Target, a CtsR family transcriptional regulator from Bacillota bacterium (possibly just one domain of it): MGSLSDYIESYLKLLLDNGPHDCVEVQRRELAERFRCAPSQINYVLSTRFTVERGYVVETRRGGGGYIRIYRLDEEPETSGIHMVYESVGDAIDRKAAEDLVARLVDMGVLDERDAACVRAAVFDQEDTEAPELERIIRARVLRAILMLMLTQPPTA

Starting design, an 82-residue helical minibinder: DGELSEELEDYFQDIVRYFGAGESAADATIAAALFVLLERRFAKNDSDREALRRRLQEVLDNNPELARLYNRFESLDDDDDQ

Backbone model:
């Protein structure tokens, strides 16, 4: 009845529903084996069905182990706000937009001023280049890496 | 005992594997900032901080550019008194 993509999507959502903390971690190889499909079909499902707009963040770990972590964003304001900020960075970001984003993270309580100083140093300390397009891309890369670390923090006491 | 918790170990290895090689200037900058933030936000006690610094020092000893960036970023909360 449903497509292969529909079956993969339903399986992952079932795991999210039955697991703790709206998070599931699986190996890409195991999924491909279970559904007898190419890894590219798994990537297609992740990119089309588990998007930020649909309330998901997908993290993939590079290296020999290769795992997929799917985080379903609940409606808690802090998580939802970080998700919206992450979405706004894109592949490249202007200096003013990046400054506004860091300030918003401080206003939201995601960063304190000490951590914000570190983030700003990393984001803007590379502006000694003469390639403005490259600066925008590097700035976005730094922000996305930092935000991804924060979005994947597991709950603790 | 001085060992990293499983969670800290996973984050540390992710940073080392994906960014600590220093394949570009952006990678070293990202890794340095992430190590500073990892220590500040995820090391919950002095034992975790000490274990993390020991592991980090091995990486920094082998990568002078990363070490320079890390030390600069780590010291940034020390500006003029406001």
């Amino acid at each position: 009845m449903g497509s292969l993509s529909d079956y993969i999507e339903s399986y992952l959502k079932l795991l999210l529903d039955n697991g703790p903390h709206d998070c599931v971690e699986v190996q890409r190889r195991e999924l491909a084996e279970r559904f007898r499909c190419a890894p590219s079909q798994i990537n297609y499902v992740l990119s089309t069905r588990f998007t930020v707009e649909r309330g998901y963040v997908v993290e993939t770990r590079r290296g020999g182990g290769g795992y997929i972590r799917i985080y379903r964003l609940d409606e808690e304001p802090e998580t939802s706000g970080i998700h919206m900020v992450y979405e706004s960075v894109g592949d490249a970001i202007d200096r003013k937009a990046a400054e506004d984003l860091v300030a918003r993270l401080v206003d939201m309580g995601v960063l304190d001023e000490r951590d914000a100083a570190c983030v700003r140093a990393a984001v803007f300390d590379q502006e000694d280049t003469e390639a403005p397009e490259l600066e925008r891309i590097i700035r976005a890369r730094v922000l996305r890496a930092i935000l991804m670390l924060m979005l994947t923090q597991p709950p603790t006491a | 005992d001085g060992e990293l918790s499983e969670e800290l170990e996973d984050y540390f290895q992710d940073i080392v594997r994906y960014f600590g090689a220093g394949e570009s200037a952006a990678d070293a900058t990202i890794a340095a900032a992430l190590f500073v933030l990892l220590e500040r936000r995820f090391a919950k006690n002095d034992s975790d901080r000490e274990a993390l610094r020991r592991r980090l020092q091995e990486v920094l000893d082998n990568n002078p550019e990363l070490a320079r960036l890390y030390n600069r970023f780590e010291s940034l909360d020390d500006d003029d008194d406001q």

The site was mostly a helical face of the target, with a nonpolar patch around Val142, Ala145, Ile146 and Leu149, bordered by Arg114, Asp115, Asp125 and Arg141. The binder laid its helix 2 across this face, with helix 4 beside the target's Ala117, Ala121 and Ala122, and helix 1 reaching Thr152 and the strand residue Arg61. All structures and outcomes here were computed, not measured at the bench. Each candidate was built on and compared with the best design so far, which I call the baseline.

The first candidate put Ile30Phe on the binder, and predicted binding fell far below the baseline. Ile30, in helix 2, had rested against the target's Arg141 and Val142. With phenylalanine, no reliable complex emerged. A rigid ring was probably too bulky for a space that suited a compact, branched side chain.

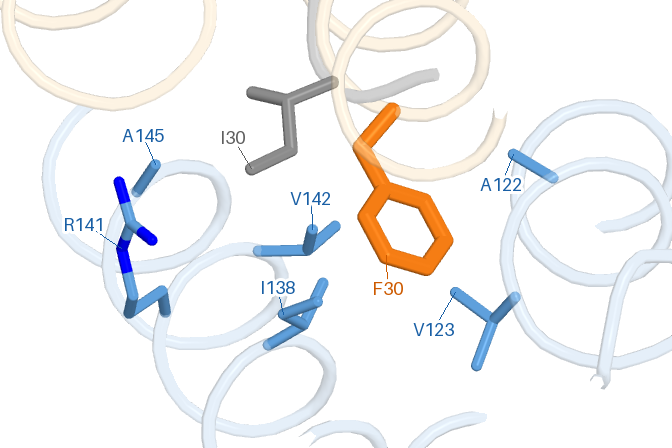
Ile30Phe near the target's Ile138, Arg141, Val142 and Ala145, with the old side chain gray, the new one orange and target residues blue. In every panel, a dashed line is a polar contact in that particular model; a bond that most other predictions lack is treated as absent in the text.

Introducing Phe73Tyr increased the binder's predicted affinity. In helix 4, Phe73 had lain on the target's Ala121 and Ala122. Tyrosine kept that packing and added a hydrogen bond to the target's Asp125. Some helix 2 contacts shifted too, but the likely benefit was a hydroxyl that reached a carboxylate while the ring still covered the alanines. This became the baseline.

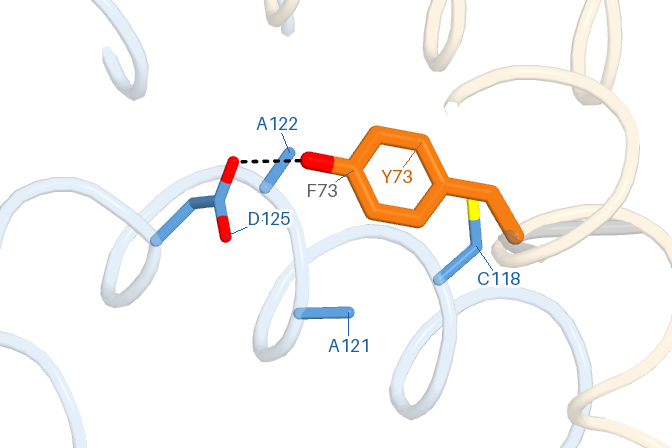
Phe73Tyr with the target's Ala121, Ala122 and Asp125, the old binder overlaid on the new pose.

Against that baseline, Tyr11Arg + Phe42Tyr was a predicted tie. Tyr11, in helix 1, had only grazed the target's Thr152, whereas arginine hydrogen-bonded to the backbone of Leu149 and Thr152. At the end of helix 2, position 42 traded packing on the target's Leu149 and Pro154 for a hydrogen bond to the Met150 backbone. The polar gains may have offset the lost packing. Neither mutation was kept.

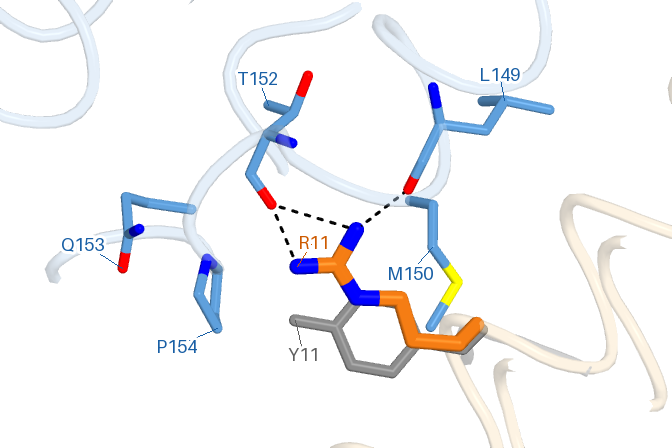
Tyr11Arg by the target's Leu149, Thr152 and Gln153, the old binder overlaid on the new pose.

Arg17Leu + Phe19Leu left the modelled binder neither more nor less potent. Position 17 in helix 1 had no lasting target contact as either residue. Leu19 gave up the phenylalanine's contact with the target's Ala145, but the binder's Tyr18 moved onto that alanine, perhaps compensating. The baseline stood.

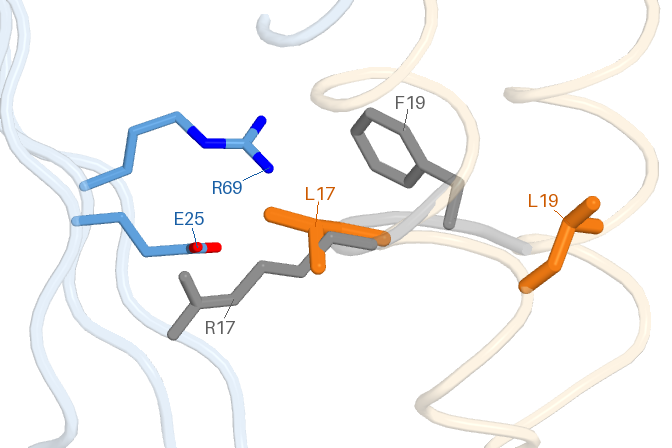
Arg17Leu + Phe19Leu with the target's Glu25 and Arg69, the old binder overlaid on the new pose.

Once Asp10Pro + Leu37Arg was in the sequence, predicted affinity was far lower. Asp10 had not engaged the target, while Leu37 in helix 2 had sat against its Asp115, Cys118 and Met150. The candidate could not be placed with confidence. Proline could have disrupted helix 1, and arginine put a charge into a largely nonpolar spot, so this pair alone could not assign the blame.

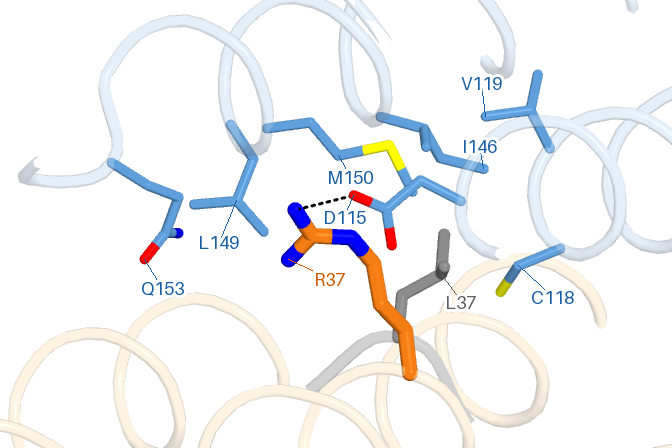
Leu37Arg among the target's Asp115, Cys118, Ile146 and Met150.

With Glu6Leu + Tyr11Thr installed, the design was predicted to be an equivalent binder. Position 6 in helix 1 stayed clear of the target. Thr11 replaced the tyrosine's faint contact with the target's Thr152 by a hydrogen bond to Gln153. The aromatic ring seemed dispensable here, but the pair was not adopted.

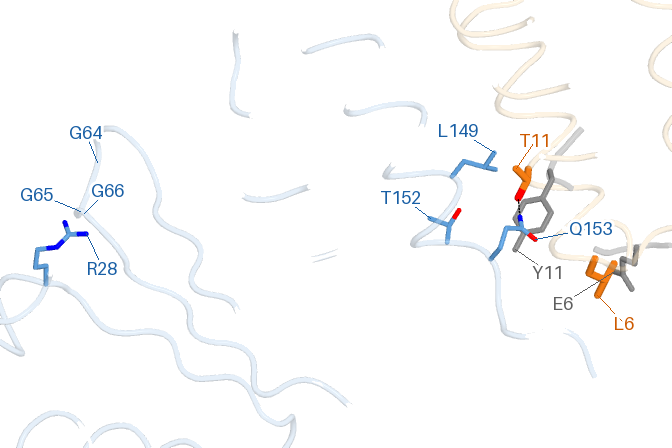
Tyr11Thr + Glu6Leu with the target's Leu149, Thr152 and Gln153.

Glu6Pro + Glu7Asp left predicted binding flat. Position 6 again made no steady contact, and shortening Glu7 removed only a glancing touch on the target's Pro155. Proline is often tolerated near the start of a helix, which may explain its small effect. The baseline stayed.

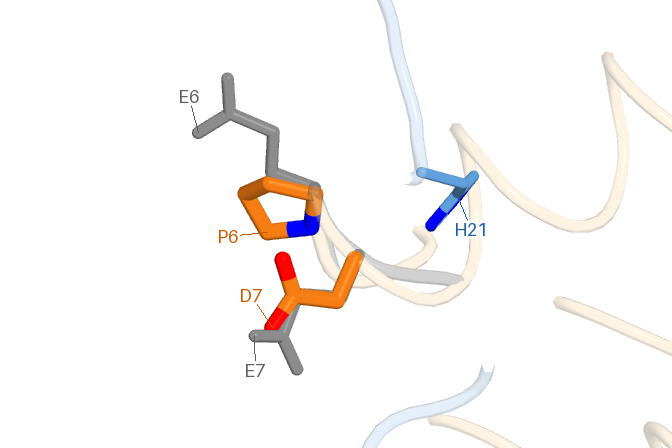
Glu7Asp + Glu6Pro with the target's His21, the old binder overlaid on the new pose.

Introducing Leu37Val + Arg40Asn sharply decreased predicted affinity. The shorter valine only brushed the target's Asp115, Cys118 and Met150, where leucine had packed. One turn along helix 2, Arg40 had formed a salt bridge with the target's Asp115 and a hydrogen bond to the Arg114 backbone. Asparagine still bonded to Arg114 but lost the salt bridge. Looser packing and the missing charge pair could both have contributed.

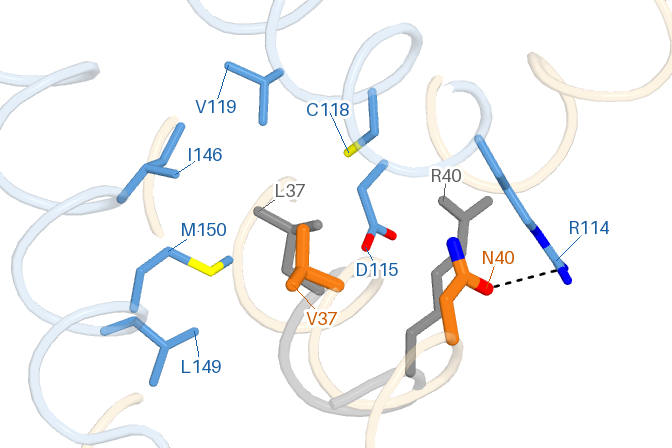
Leu37Val + Arg40Asn near the target's Arg114, Asp115, Cys118 and Met150.

Against the baseline, Tyr73His + Leu76Ser lost heavily on predicted binding. Tyr73 had covered the target's Ala121 and Ala122 and bonded to Asp125, while Leu76 had leaned on Ala117. No dependable binding mode was found for the candidate. Two smaller, more polar residues probably stripped helix 4 of its hold on these alanines, though their separate effects were unknown.

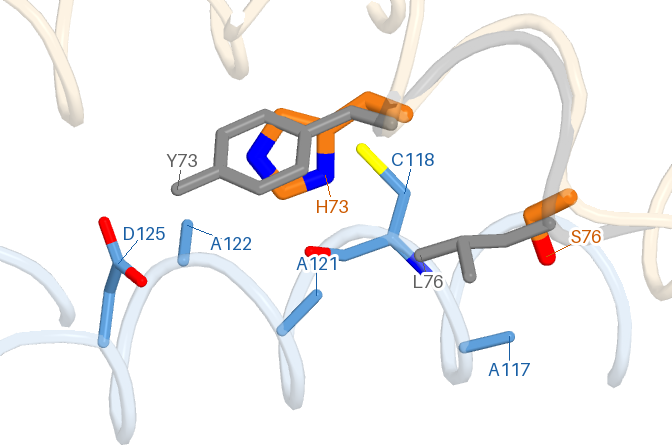
Tyr73His + Leu76Ser by the target's Ala117, Ala121, Ala122 and Asp125, the variant overlaid on the earlier design's pose.

Glu7Asp + Asp14Ser made no real difference to predicted potency. This time Asp7 lay against the target's His21 and hydrogen-bonded to it. Position 14, also in helix 1 and previously unengaged, made a backbone hydrogen bond to the target's Arg69. Exposed hydrogen bonds compete with water, which may be why these added so little. The pair was dropped.

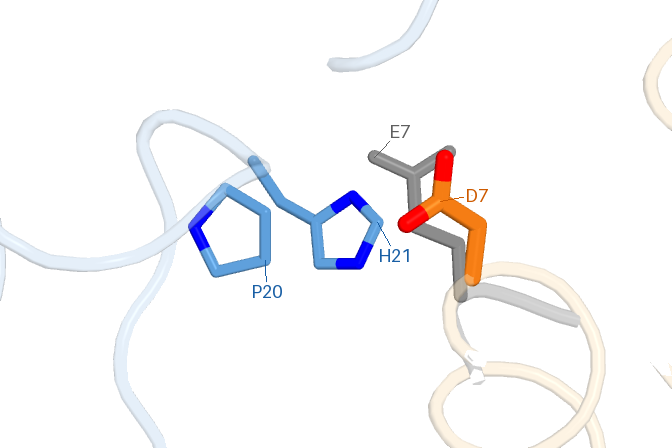
Glu7Asp beside the target's Pro20 and His21, the old binder overlaid on the new pose.

Once Glu7Asp + Tyr11Arg was in place, predicted affinity was higher. Asp7 just brushed the target's Pro154, and Arg11 packed against that proline, replacing the tyrosine's marginal contact with Thr152. Farther along helix 1, Asp14 gained a salt bridge and Tyr18 a hydrogen bond, both with the target's Arg69. Each mutation had already appeared in ties with other partners, so neither could take the credit alone. Together they may have seated helix 1 better. Both entered the baseline.

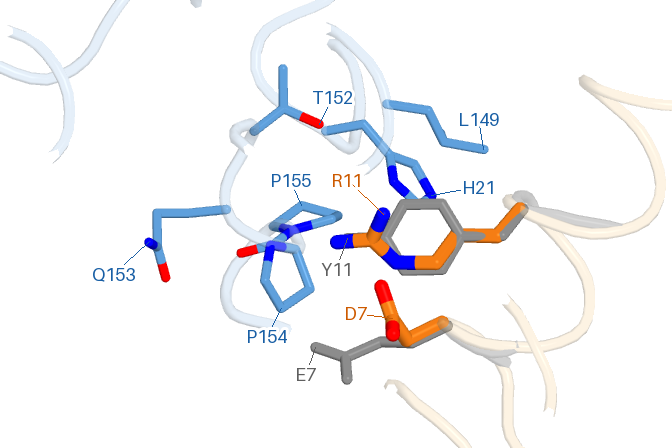
Tyr11Arg + Glu7Asp near the target's His21, Thr152, Pro154 and Pro155, the old binder overlaid on the new pose.

With Leu37Arg installed alone, the design was predicted to be a far inferior binder. Leucine's packing on the target's Asp115, Cys118 and Met150 again gave way to an unresolved complex, so the arginine needed no help from a proline to do harm. Despite the nearby aspartate, this spot appeared to need a snug nonpolar side chain, which also fitted the loose contacts of valine.

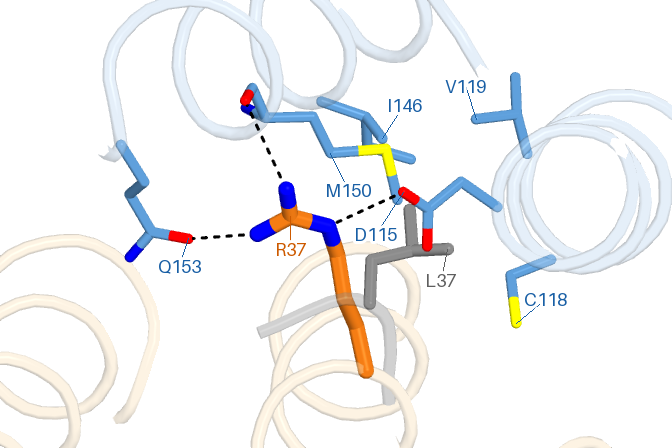
Leu37Arg with the target's Asp115, Cys118, Val119, Ile146 and Met150.

Thr29Arg on the binder kept predicted binding level with the baseline. Thr29, in helix 2, had skimmed the target's Ala122, Asp125, Gln126 and Val142. Arginine hydrogen-bonded to the Ala122 backbone but formed no salt bridge with Asp125, and the binder's Tyr18 lost its bond to the target's Arg69. There was evidently room for a long side chain, but no net gain, and threonine stayed.

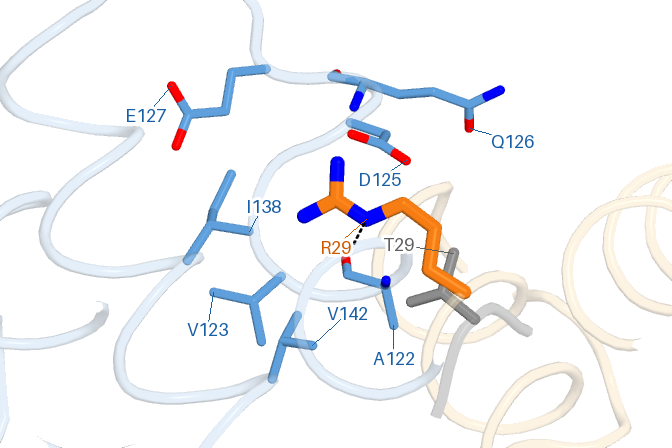
Thr29Arg near the target's Ala122, Asp125, Gln126 and Val142.

Introducing Asp80Ala + Asp81Gly left predicted affinity unchanged. Both positions lay in the binder's acidic tail and had no stable contact with the target before or after. Their charges apparently mattered little, and the baseline was retained.

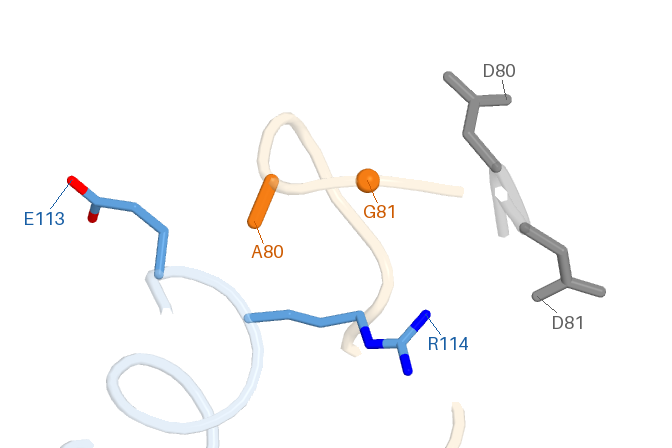
Asp80Ala + Asp81Gly with the target's Glu113 and Arg114, the old binder overlaid on the new pose.

Against the baseline, Leu76Tyr tied on predicted binding. In this baseline Leu76 rested on the target's Ala121, and tyrosine did the same, so the larger ring found no new partner for helix 4. Elsewhere, the binder's Tyr18 lost contact with the target's Tyr67 and Arg69. Leucine was kept.

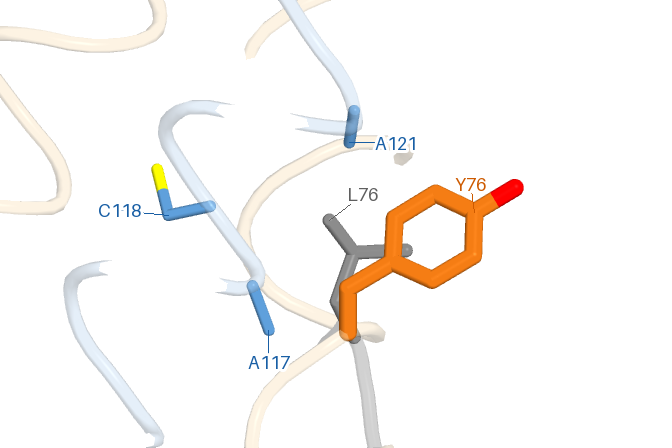
Leu76Tyr beside the target's Ala117, Cys118 and Ala121.

Tyr18Asp + Asp77Ser rendered the binder more potent in the prediction. Tyr18 had packed against the target's strand residues Glu25, Tyr67 and Arg69, hydrogen-bonding to Glu25 and Arg69. Aspartate gave that up for salt bridges with Arg61 and Arg69, keeping the backbone bond to Arg61. The two arginines plausibly outweighed repulsion from nearby Glu25. In helix 4, Asp77 had only grazed the target's Glu113, Arg114 and Ala117, whereas serine settled against Arg114. The binder's Asp7 and Arg11 also gained hydrogen bonds to the target's His21 and Thr152, respectively. Neither mutation was tested alone, and both were carried forward.

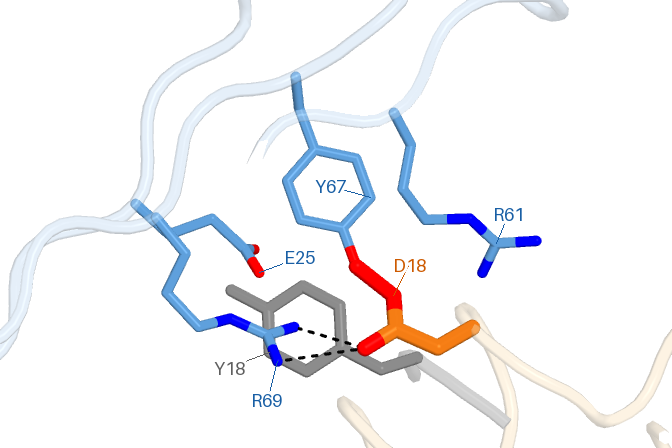
Tyr18Asp with the target's Glu25, Arg61, Tyr67 and Arg69.

That candidate was the best overall. It carried Glu7Asp + Tyr11Arg + Tyr18Asp + Phe73Tyr + Asp77Ser, had a confidently modelled interface, and was predicted to bind far better than the start.

Final design: DGELSEDLEDRFQDIVRDFGAGESAADATIAAALFVLLERRFAKNDSDREALRRRLQEVLDNNPELARLYNRYESLSDDDDQ

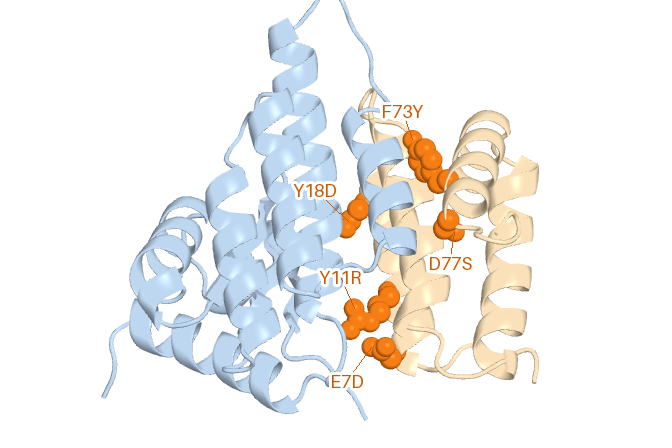
The whole final complex, with the target pale blue, the binder pale orange and side chains that differ from the start as orange spheres.

For this target, the predictions favored a closely fitted, nonpolar helix 2. That meant isoleucine at binder position 30 against the target's Arg141 and Val142, and leucine at 37 against Asp115 and Ile146. The binder's Leu34, never varied, and Phe42 covered the target's Leu149. Around this core, the binder's Asp27 paired with the target's Arg141, Arg40 and Arg41 with Asp115, and Arg72 with Asp125, though none of these was tested alone.

On helix 4, the predictions favored tyrosine at 73, covering the target's Ala121 and Ala122 while bonding to Asp125, and accepted leucine or tyrosine at 76. On helix 1, they favored Asp7 together with Arg11, near the target's His21 and Thr152, and acidic residues at 14 and 18 facing Arg69 and Arg61, with Asp18 tested only alongside Ser77. They argued against a bulky ring at 30, a positive charge at 37, and shrinking either the 37 and 40 pair or the 73 and 76 pair. The mutations tried at binder positions 6 and 29 and in the tail offered no predicted benefit.